# Recognition of a Bacterial TIR Domain by a Helical Minibinder

The target was a TIR domain-containing protein from Bacteria; the sequence used may be one domain of a longer chain. TIR domains are best known as signalling modules in immune proteins. The binder was a 90-residue helical minibinder.

Target sequence: MERHSQALRLFFSYSHKDDLLREQLETHLKLLQRQGLIQPWNDRRILPGDDWAGEIDDNLNRADIILLLVSADFIASDYCYDNEMSRAMERHEAGEARVIPIILRPVDWRDTPFNKLSWLPQNGEPVTQWGDRDAAWLNVETGIKQVVQSQQRR

Starting binder sequence: SKEERIERFAKRIFKALIKIFKKYGLEIDEEAVKKSARYLAEKLKSEKEVDKFIELTKKQSEKEPPETQIDVYRIALNVLRKIEKERAKQ

Modelled complex:
Amino acid sequence: MERHSQALRLFFSYSHKDDLLREQLETHLKLLQRQGLIQPWNDRRILPGDDWAGEIDDNLNRADIILLLVSADFIASDYCYDNEMSRAMERHEAGEARVIPIILRPVDWRDTPFNKLSWLPQNGEPVTQWGDRDAAWLNVETGIKQVVQSQQRR
Amino acid sequence: SKEERIERFAKRIFKALIKIFKKYGLEIDEEAVKKSARYLAEKLKSEKEVDKFIELTKKQSEKEPPETQIDVYRIALNVLRKIEKERAKQ
């Protein structure tokens, strides 16, 4: 049918020190994108000469799903943790967006505002601790797909 | 007029952002800075808020020094949101 008319907007909130891991995840989500189920966005898509502040702000405020790519660098960053994560949680609590924490690297995240959310990978092990990185991303992708399917039943 | 106010705020914000880019040796895309400064200016409601935005953006950049162009805009947005939250409490 109209595969692109119901694509969920997917915002990546991440530390630039995790850009390689963010890229791996986005590659694994490519099938969902090709199927018109999601429309991913991250700040690496902003072009020279564009309104960079507006692009970041608009996409965070319009996203249907917000992925928090959690690491020590993410938590240490005021703009990731204090701004983007805080805004994401407000939108989640208001029912405007679904927040999904993805634990990239070993870090103590249990005192964060998102500690009670259903986070990925499902087995609790940070992505970089899996013996098979593709298997870790498959687990993460599966969890994201389940959320996408649940949002489309609304 | 409202347009004249926004342009005045944008010029002040533009200058403040350029200072940060220069201080940390970051590549400057003047067109992007100009557009972003206008975006930020549209969200601020008074000269007092612009004063606070400039002050807090400078302080935040010293606390968490930007390493990329994107970091500067993220700092600015963080500060904008703090100002908007403060306004909402009043």

The site combined several kinds of surface. On the target, a loop from Leu47 to Asp51 ran into a helical stretch containing Trp52, Ala53, Ile56 and Asp57. Beside it lay a second patch, from Ser77 to Glu90, with Tyr79 and Asn83 exposed. His16 and Tyr14 sat at the edge. Acidic side chains were frequent: Asp43, Asp50, Asp51, Asp57, Asp78 and Glu84.

The starting binder met the loop and Trp52 with its helix 2, Asp78 with helix 3, and both patches with helix 4. Structures and outcomes alike were computed, not measured, and whether any of these designs binds in reality is unknown. Each variant below was compared with the parent, meaning the best design up to that point.

## 1. K35N, L40M and L77F

Applied to the parent, K35N, L40M and L77F together were predicted to disfavor binding strongly, so the parent was kept. In the parent, Lys35 on helix 2 hydrogen-bonded to the backbone of the target's Gly49 and packed against Asp50 and Asp51. Leu77 on helix 4 packed on target Ala53, Ile56 and Asp57, while Leu40 hardly touched the target. The variant gave no reliable modelled pose, so its new contacts cannot be read. Loss of the lysine's positive charge beside two aspartates may have contributed, but the three mutations were not separated.

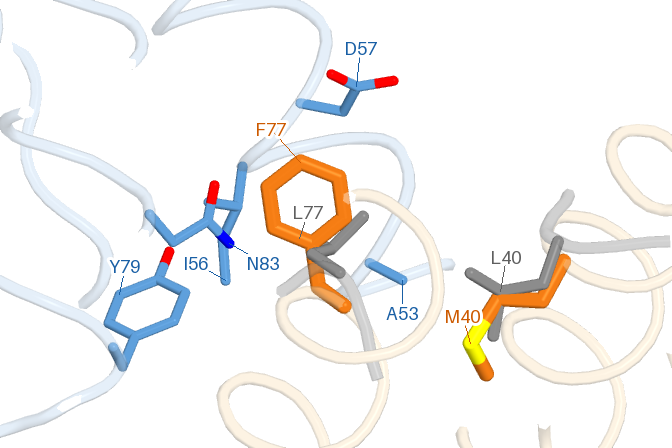
L77F and L40M near target residues Ala53, Ile56, Asp57, Tyr79 and Asn83; old side chains gray, new ones orange, target residues blue. Here and below, any dashes link polar atoms that lie close in one sampled model; the text counts only contacts that most of the models share.

## 2. A32E, E64Q and Q69M

If the binder was given A32E, E64Q and Q69M, it was predicted to bind the target much worse, and the parent stood. On helix 2, Glu32 kept Ala32's packing on target Gly49 and Trp52 and added hydrogen bonds to both. Met69, on helix 4, still packed on Trp52. In the loop before that helix, Gln64 lost Glu64's contacts with target Ser77 and Tyr79, keeping only the neighborhood of Ala76 and Asp78. That loss may have mattered, though no single mutation can be blamed.

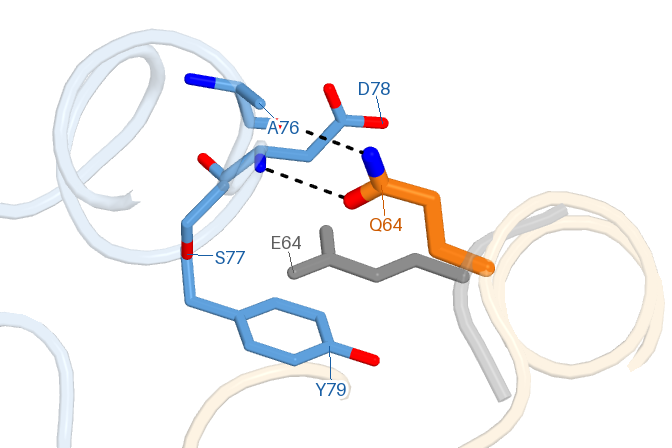
E64Q, with target residues Ala76, Ser77, Asp78 and Tyr79.

## 3. E67D and Y73Q

E67D and Y73Q within the binding region of the binder were predicted to disfavor binding to the target by a large margin; neither was carried forward. Glu67, in the loop before helix 4, had hydrogen-bonded to target His16, whereas the shorter Asp67 scarcely reached it. Tyr73, on helix 4, had packed on target Trp52 and Ala53; Gln73 kept only Trp52. Exchanging an aromatic ring for a polar amide probably suited this greasy spot poorly, but the pair leaves the shares of blame open.

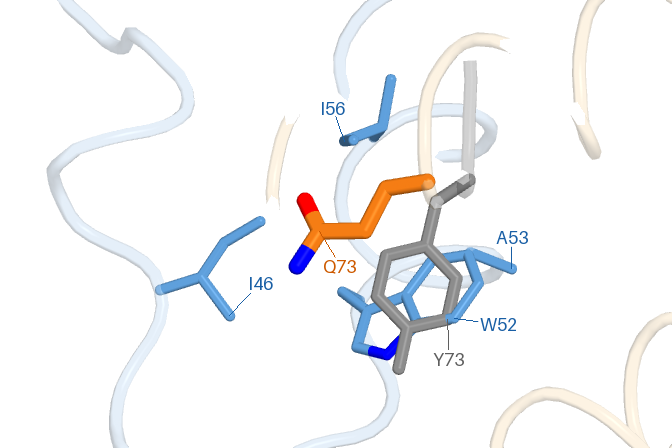
Y73Q, with target residues Ile46, Trp52, Ala53 and Ile56.

## 4. T68N

Binding-wise, the T68N variant was predicted to be improved, and it became the new parent. Residue 68 lies in the loop leading into helix 4, where Thr68 had made no steady contact with the target. Asn68 hydrogen-bonded to target His16, and the neighboring Ile70 now packed on the same histidine. The likely reason is that the polar amide found a polar partner at a position previously idle.

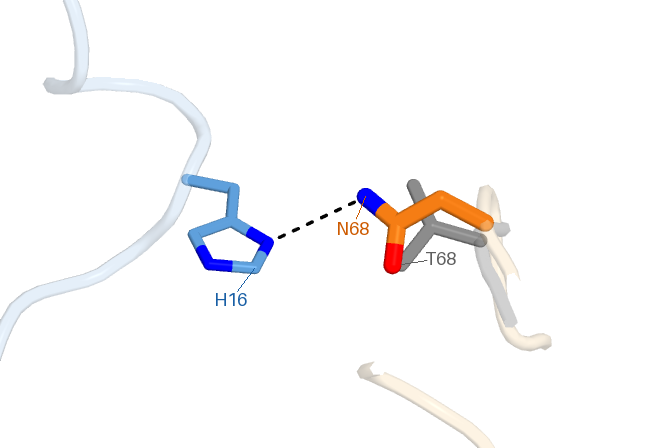
T68N, with target residue His16.

## 5. A32S and D71M

A32S and D71M were predicted to have no real effect on binding, and the parent was retained. Ser32 kept the packing on target Gly49 and Trp52 and added hydrogen bonds to Trp52 and to the backbone of Gly49 and Asp50. On helix 4, Asp71 had hydrogen-bonded to target Tyr79; Met71 replaced that with packing on His16 and Tyr79. Polar contacts gained at one position and lost at the other may have offset each other.

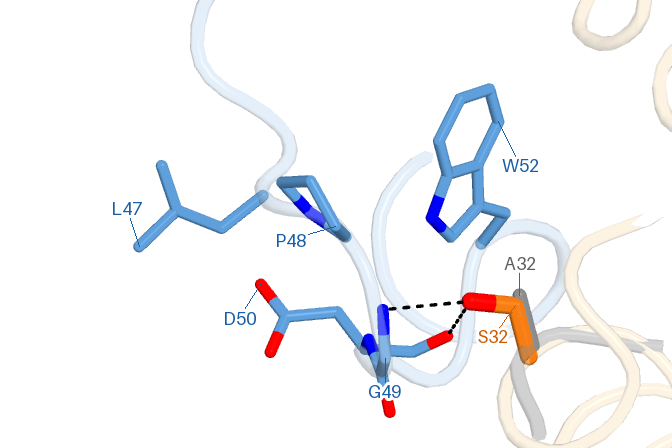
A32S, with target residues Leu47, Pro48, Gly49, Asp50 and Trp52.

## 6. N78Y

Applied to the parent, N78Y was predicted to be binding-neutral and was not adopted. Asn78, on helix 4, packed on target Tyr79 and Asn83. The larger Tyr78 kept both and also reached Asp78 and Asp82. Meanwhile, the hydrogen bond from the binder's Asn68 to target His16 disappeared, which may have cancelled the benefit of the broader contact.

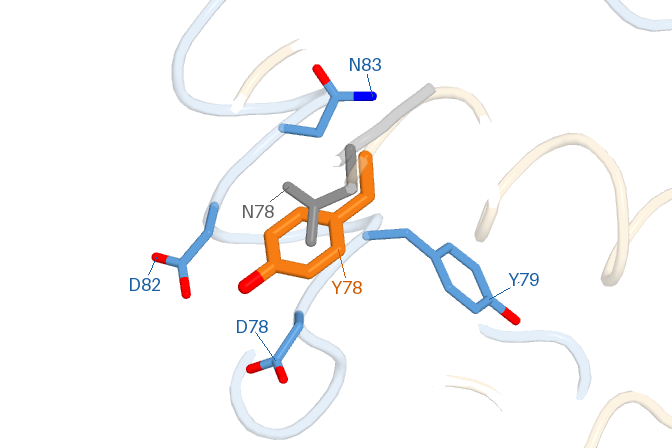
N78Y, with target residues Asp78, Tyr79, Asp82 and Asn83.

## 7. E31Q, A32P and K43G

If the binder was given E31Q, A32P and K43G, it was predicted to bind the target much worse, so the parent remained. All three lie on helix 2. Gln31 lost Glu31's packing on target Gly49, Pro32 still packed on Gly49 and Trp52, and Gly43 gave up a marginal contact with Asp57. Nearby, Asp29 lost its hydrogen bond to the backbone of Gly49. Proline and glycine both tend to destabilize helices, so a weakened helix 2 is a plausible cause, though the mutations were tested only together.

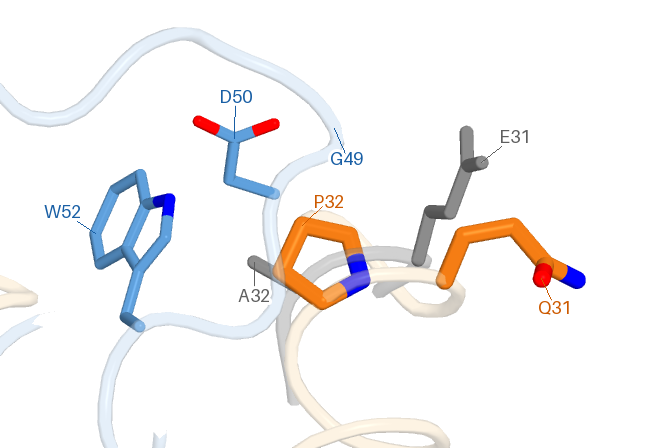
A32P and E31Q, with target residues Gly49, Asp50 and Trp52.

## 8. S36Y

S36Y within the binding region of the binder was predicted to disfavor binding to the target severely, and the parent was unchanged. Ser36, on helix 2, hydrogen-bonded to target Asp51 and to the backbone of Trp52 and Ala53, and packed on Ala53. With tyrosine there, no trustworthy pose emerged. The probable problem was size: a small side chain in close contact was replaced by a bulky ring.

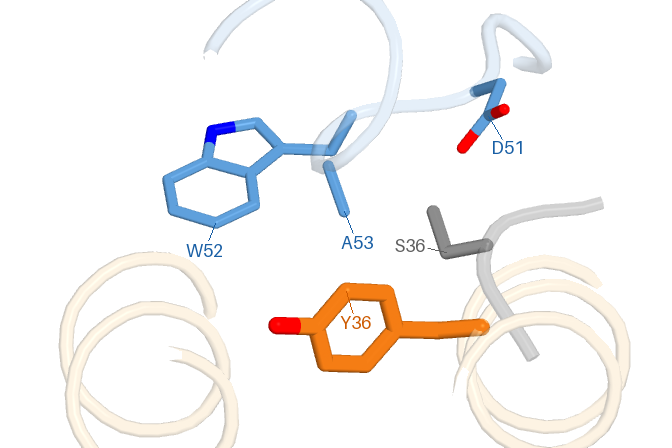
S36Y, with target residues Asp51, Trp52 and Ala53.

## 9. A32E

Binding-wise, the A32E variant was predicted to be impaired, and Ala32 stayed in the parent. Glu32 retained the packing on target Gly49 and Trp52 and hydrogen-bonded to both, so its own contacts do not explain the result. Elsewhere, Asn68 lost its hydrogen bond to His16. One possible cost was placing a negative charge in the neighborhood of the target's Asp50 and Asp51.

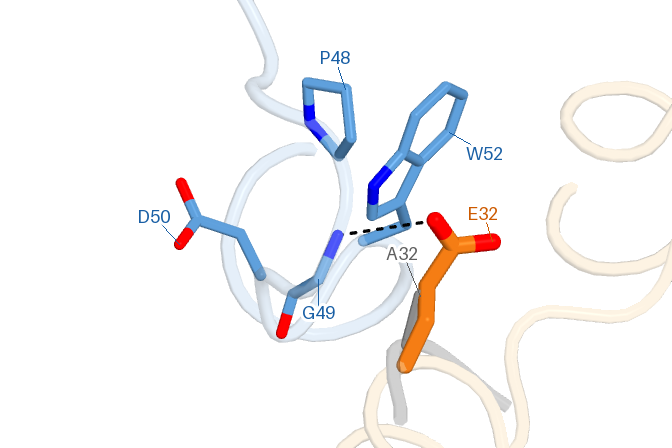
A32E, with target residues Pro48, Gly49, Asp50 and Trp52.

## 10. D29Q and L77F

D29Q and L77F were predicted to weaken binding greatly, leaving the parent in place. Gln29, just before helix 2, preserved the hydrogen bond to the backbone of target Gly49 and also packed on Pro48. Phe77 exchanged Leu77's contact with Ala53 for a wider set including Leu60, Tyr79 and Asn83. Yet Glu31, Ala32 and Ser36 on helix 2 each lost packing on the target. The larger ring may have disturbed the fit of that helix, although D29Q was present too.

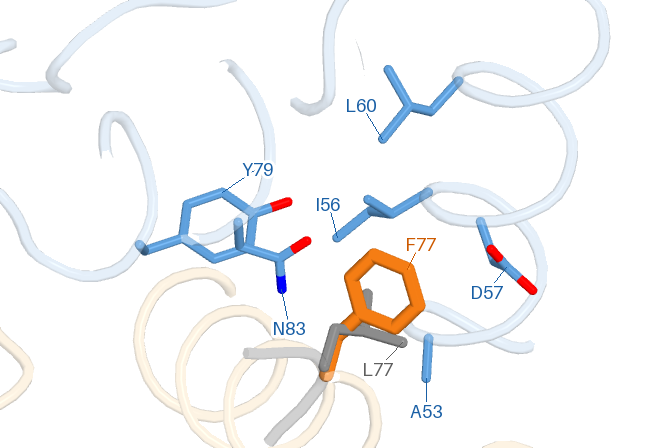
L77F, with target residues Ala53, Ile56, Asp57, Leu60, Tyr79 and Asn83.

## 11. Q60R and Y73V

Applied to the parent, Q60R and Y73V together were predicted to disfavor binding, and both were set aside. Gln60, on helix 3, had only grazed target Asp78, and Arg60 made no steady contact. Val73 still packed on Trp52 and Ala53, but contacts from Ala32, Ser36 and Glu64 were lost. Giving up the aromatic ring at position 73 may have loosened the packing, though the pair does not isolate it.

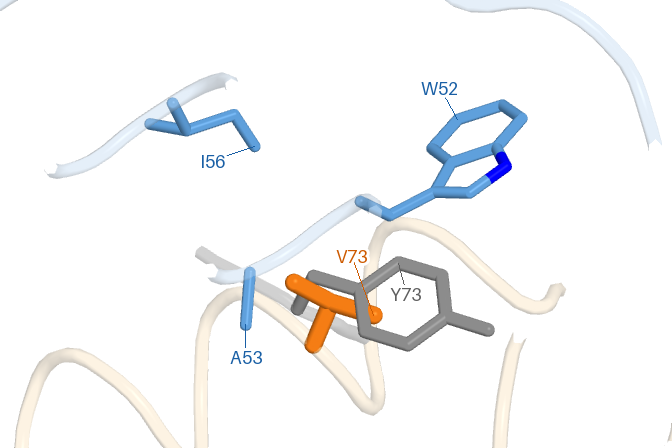
Y73V, with target residues Trp52, Ala53 and Ile56.

## 12. I70V and D71E

If the binder was given I70V and D71E, it was predicted to bind the target better, and the pair entered the parent. Both sit on helix 4. Val70 kept Ile70's packing on target Asp43 and Trp52, and traded His16 for Ile56. Glu71 preserved Asp71's hydrogen bond to Tyr79 and also packed on His16 and Tyr79. The longer acidic side chain probably reached more of the surface, but the two mutations share the credit.

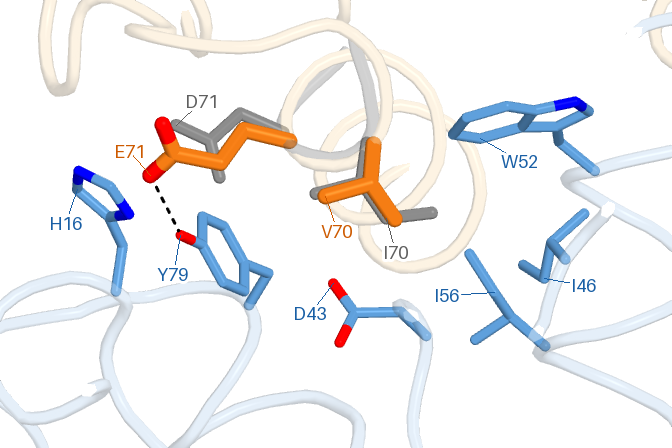
I70V and D71E, with target residues His16, Asp43, Ile46, Trp52, Ile56 and Tyr79.

## 13. N78Y

N78Y within the binding region of the binder was predicted to have a neutral influence on binding to the target, this time in the updated parent, which kept Asn78. Tyr78 again held target Tyr79 and Asn83 and added packing on Asp78 and Asp82. No contact was recorded as lost elsewhere, so the contacts do not show why the extra packing brought no gain.

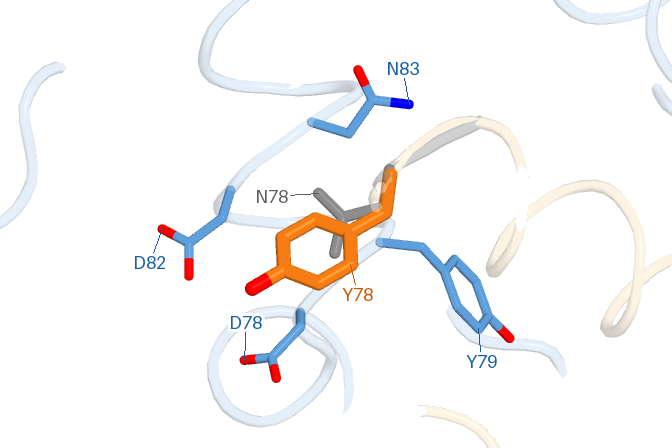
N78Y in the updated parent, with target residues Asp78, Tyr79, Asp82 and Asn83.

## 14. R74I

Binding-wise, the R74I variant was predicted to be severely impaired, and Arg74 was kept. From helix 4, Arg74 formed a salt bridge with the target's Glu84, hydrogen-bonded to the backbone of Tyr14 and packed on Tyr79. Ile74 retained only the packing on Tyr79. An uncharged, nonpolar side chain cannot replace the salt bridge or the hydrogen bond, which likely accounts for the drop.

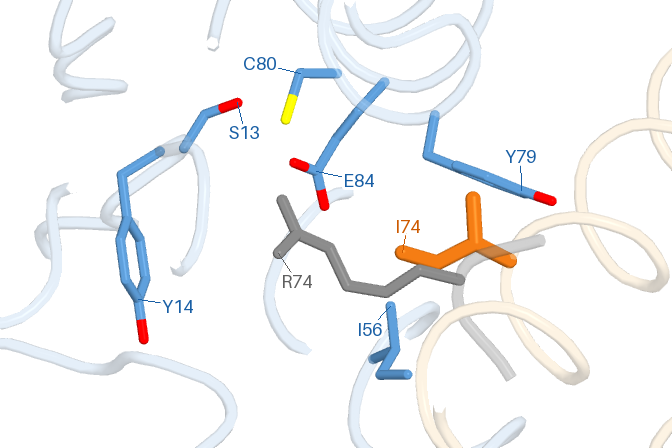
R74I, with target residues Ser13, Tyr14, Ile56, Tyr79, Cys80 and Glu84.

## 15. Y73A

Y73A was predicted to weaken binding, and the parent kept its tyrosine. Here position 73 was changed alone. Tyr73 had packed on target Trp52 and Ala53; Ala73 touched only Trp52. Contacts shifted nearby, with Phe21 and Ser36 now packing on Trp52 while Ala32 lost it. The small methyl group probably left space that the aromatic ring had filled.

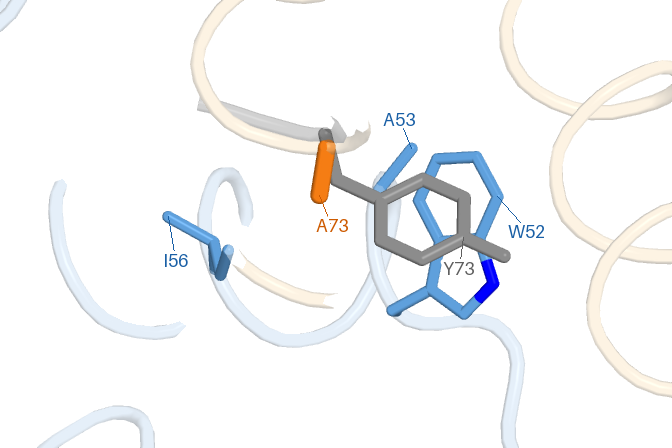
Y73A, with target residues Trp52, Ala53 and Ile56.

## 16. L40F and N78Y

Applied to the parent, L40F and N78Y together were predicted to be binding-neutral, and neither was carried forward. On helix 2, Phe40 packed on target Ala53, which Leu40 had barely met. Tyr78 made the same broader contacts as before, with Asp78, Tyr79, Asp82 and Asn83. The added contacts do not explain the lack of a predicted gain.

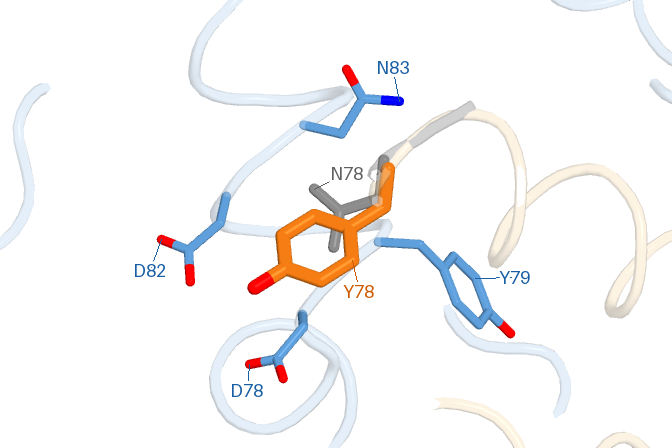
N78Y in the variant with L40F, with target residues Asp78, Tyr79, Asp82 and Asn83.

## 17. A32S, N78Y and E84Q

If the binder was given A32S, N78Y and E84Q, it was predicted to bind the target better, and all three entered the parent. Ser32 hydrogen-bonded to target Trp52 and to the backbone of Gly49 and Asp50 while keeping Ala32's packing. Tyr78 again spread over Asp78, Tyr79, Asp82 and Asn83. The binder's residue 84 had no steady contact before or after. Ser32's added polar contacts may have helped, but the combination does not show which mutation mattered.

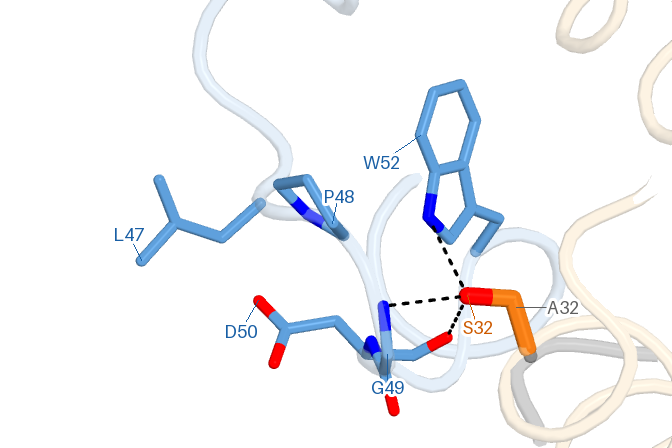
A32S, with target residues Leu47, Pro48, Gly49, Asp50 and Trp52.

## 18. R74N

R74N within the binding region of the binder was predicted to disfavor binding to the target by a wide margin, and the parent was left as it was. In this parent, Arg74 formed salt bridges with target Asp43 and Glu84, besides its hydrogen bond to the backbone of Tyr14 and its packing on Tyr79. The Asn74 variant yielded no dependable pose. Asparagine is shorter and uncharged, so losing both salt bridges is the likely reason.

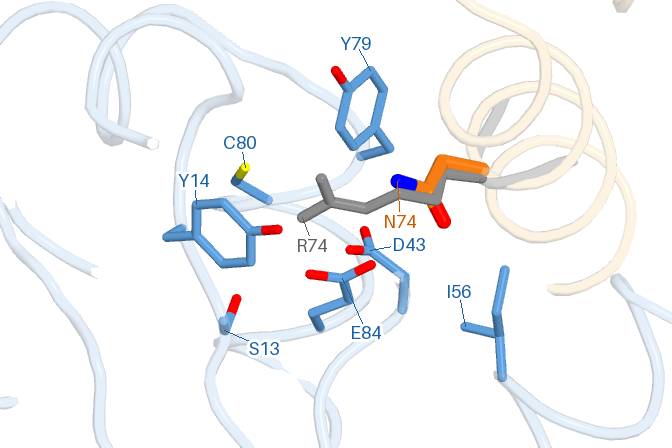
R74N, laid onto the earlier design's pose, with target residues Ser13, Tyr14, Asp43, Ile56, Tyr79, Cys80 and Glu84.

## The final design

The best design was the parent from variant 17, carrying A32S, T68N, I70V, D71E, N78Y and E84Q. It was predicted to bind far better than the starting binder, with a confident modelled interface.

Final binder sequence: SKEERIERFAKRIFKALIKIFKKYGLEIDEESVKKSARYLAEKLKSEKEVDKFIELTKKQSEKEPPENQVEVYRIALYVLRKIQKERAKQ

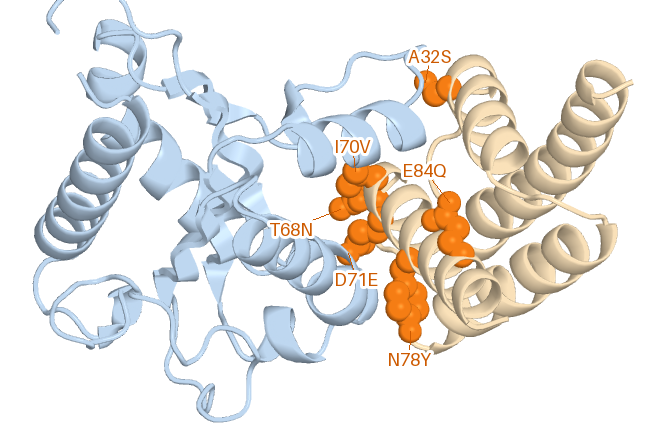
The whole final complex, target pale blue and binder pale orange, with side chains that differ from the start shown as orange spheres.

## What this target wants from a binder

The predictions favor, above all, an arginine at position 74 of the binder, facing the target's Asp43, Glu84, Tyr14 and Tyr79. Both replacements tested there alone, isoleucine and asparagine, were strongly disfavored. Position 73 favors an aromatic side chain against Trp52 and Ala53: alanine alone was worse, and glutamine and valine also fell short, though in company.

Helix 2 needs small side chains where it meets the target loop. Position 36 favors serine over tyrosine. Position 32 tolerates serine, which appeared in a neutral pair and a favorable trio; glutamate was disfavored alone, and proline appeared only in a poor combination. Lys35 suits the acidic loop, but its replacement was never isolated.

Near His16, asparagine at position 68 was favored on its own. Valine at 70 with glutamate at 71 was favored as a pair. Tyrosine at 78 broadened contact without a predicted gain by itself. Phenylalanine at 77 appeared only in strongly disfavored combinations, so leucine is the safer choice. Overall, the predictions favor keeping positive charge near the acidic patch, an aromatic ring over Trp52, and little bulk along helix 2, while avoiding added negative charge beside Asp50 and Asp51.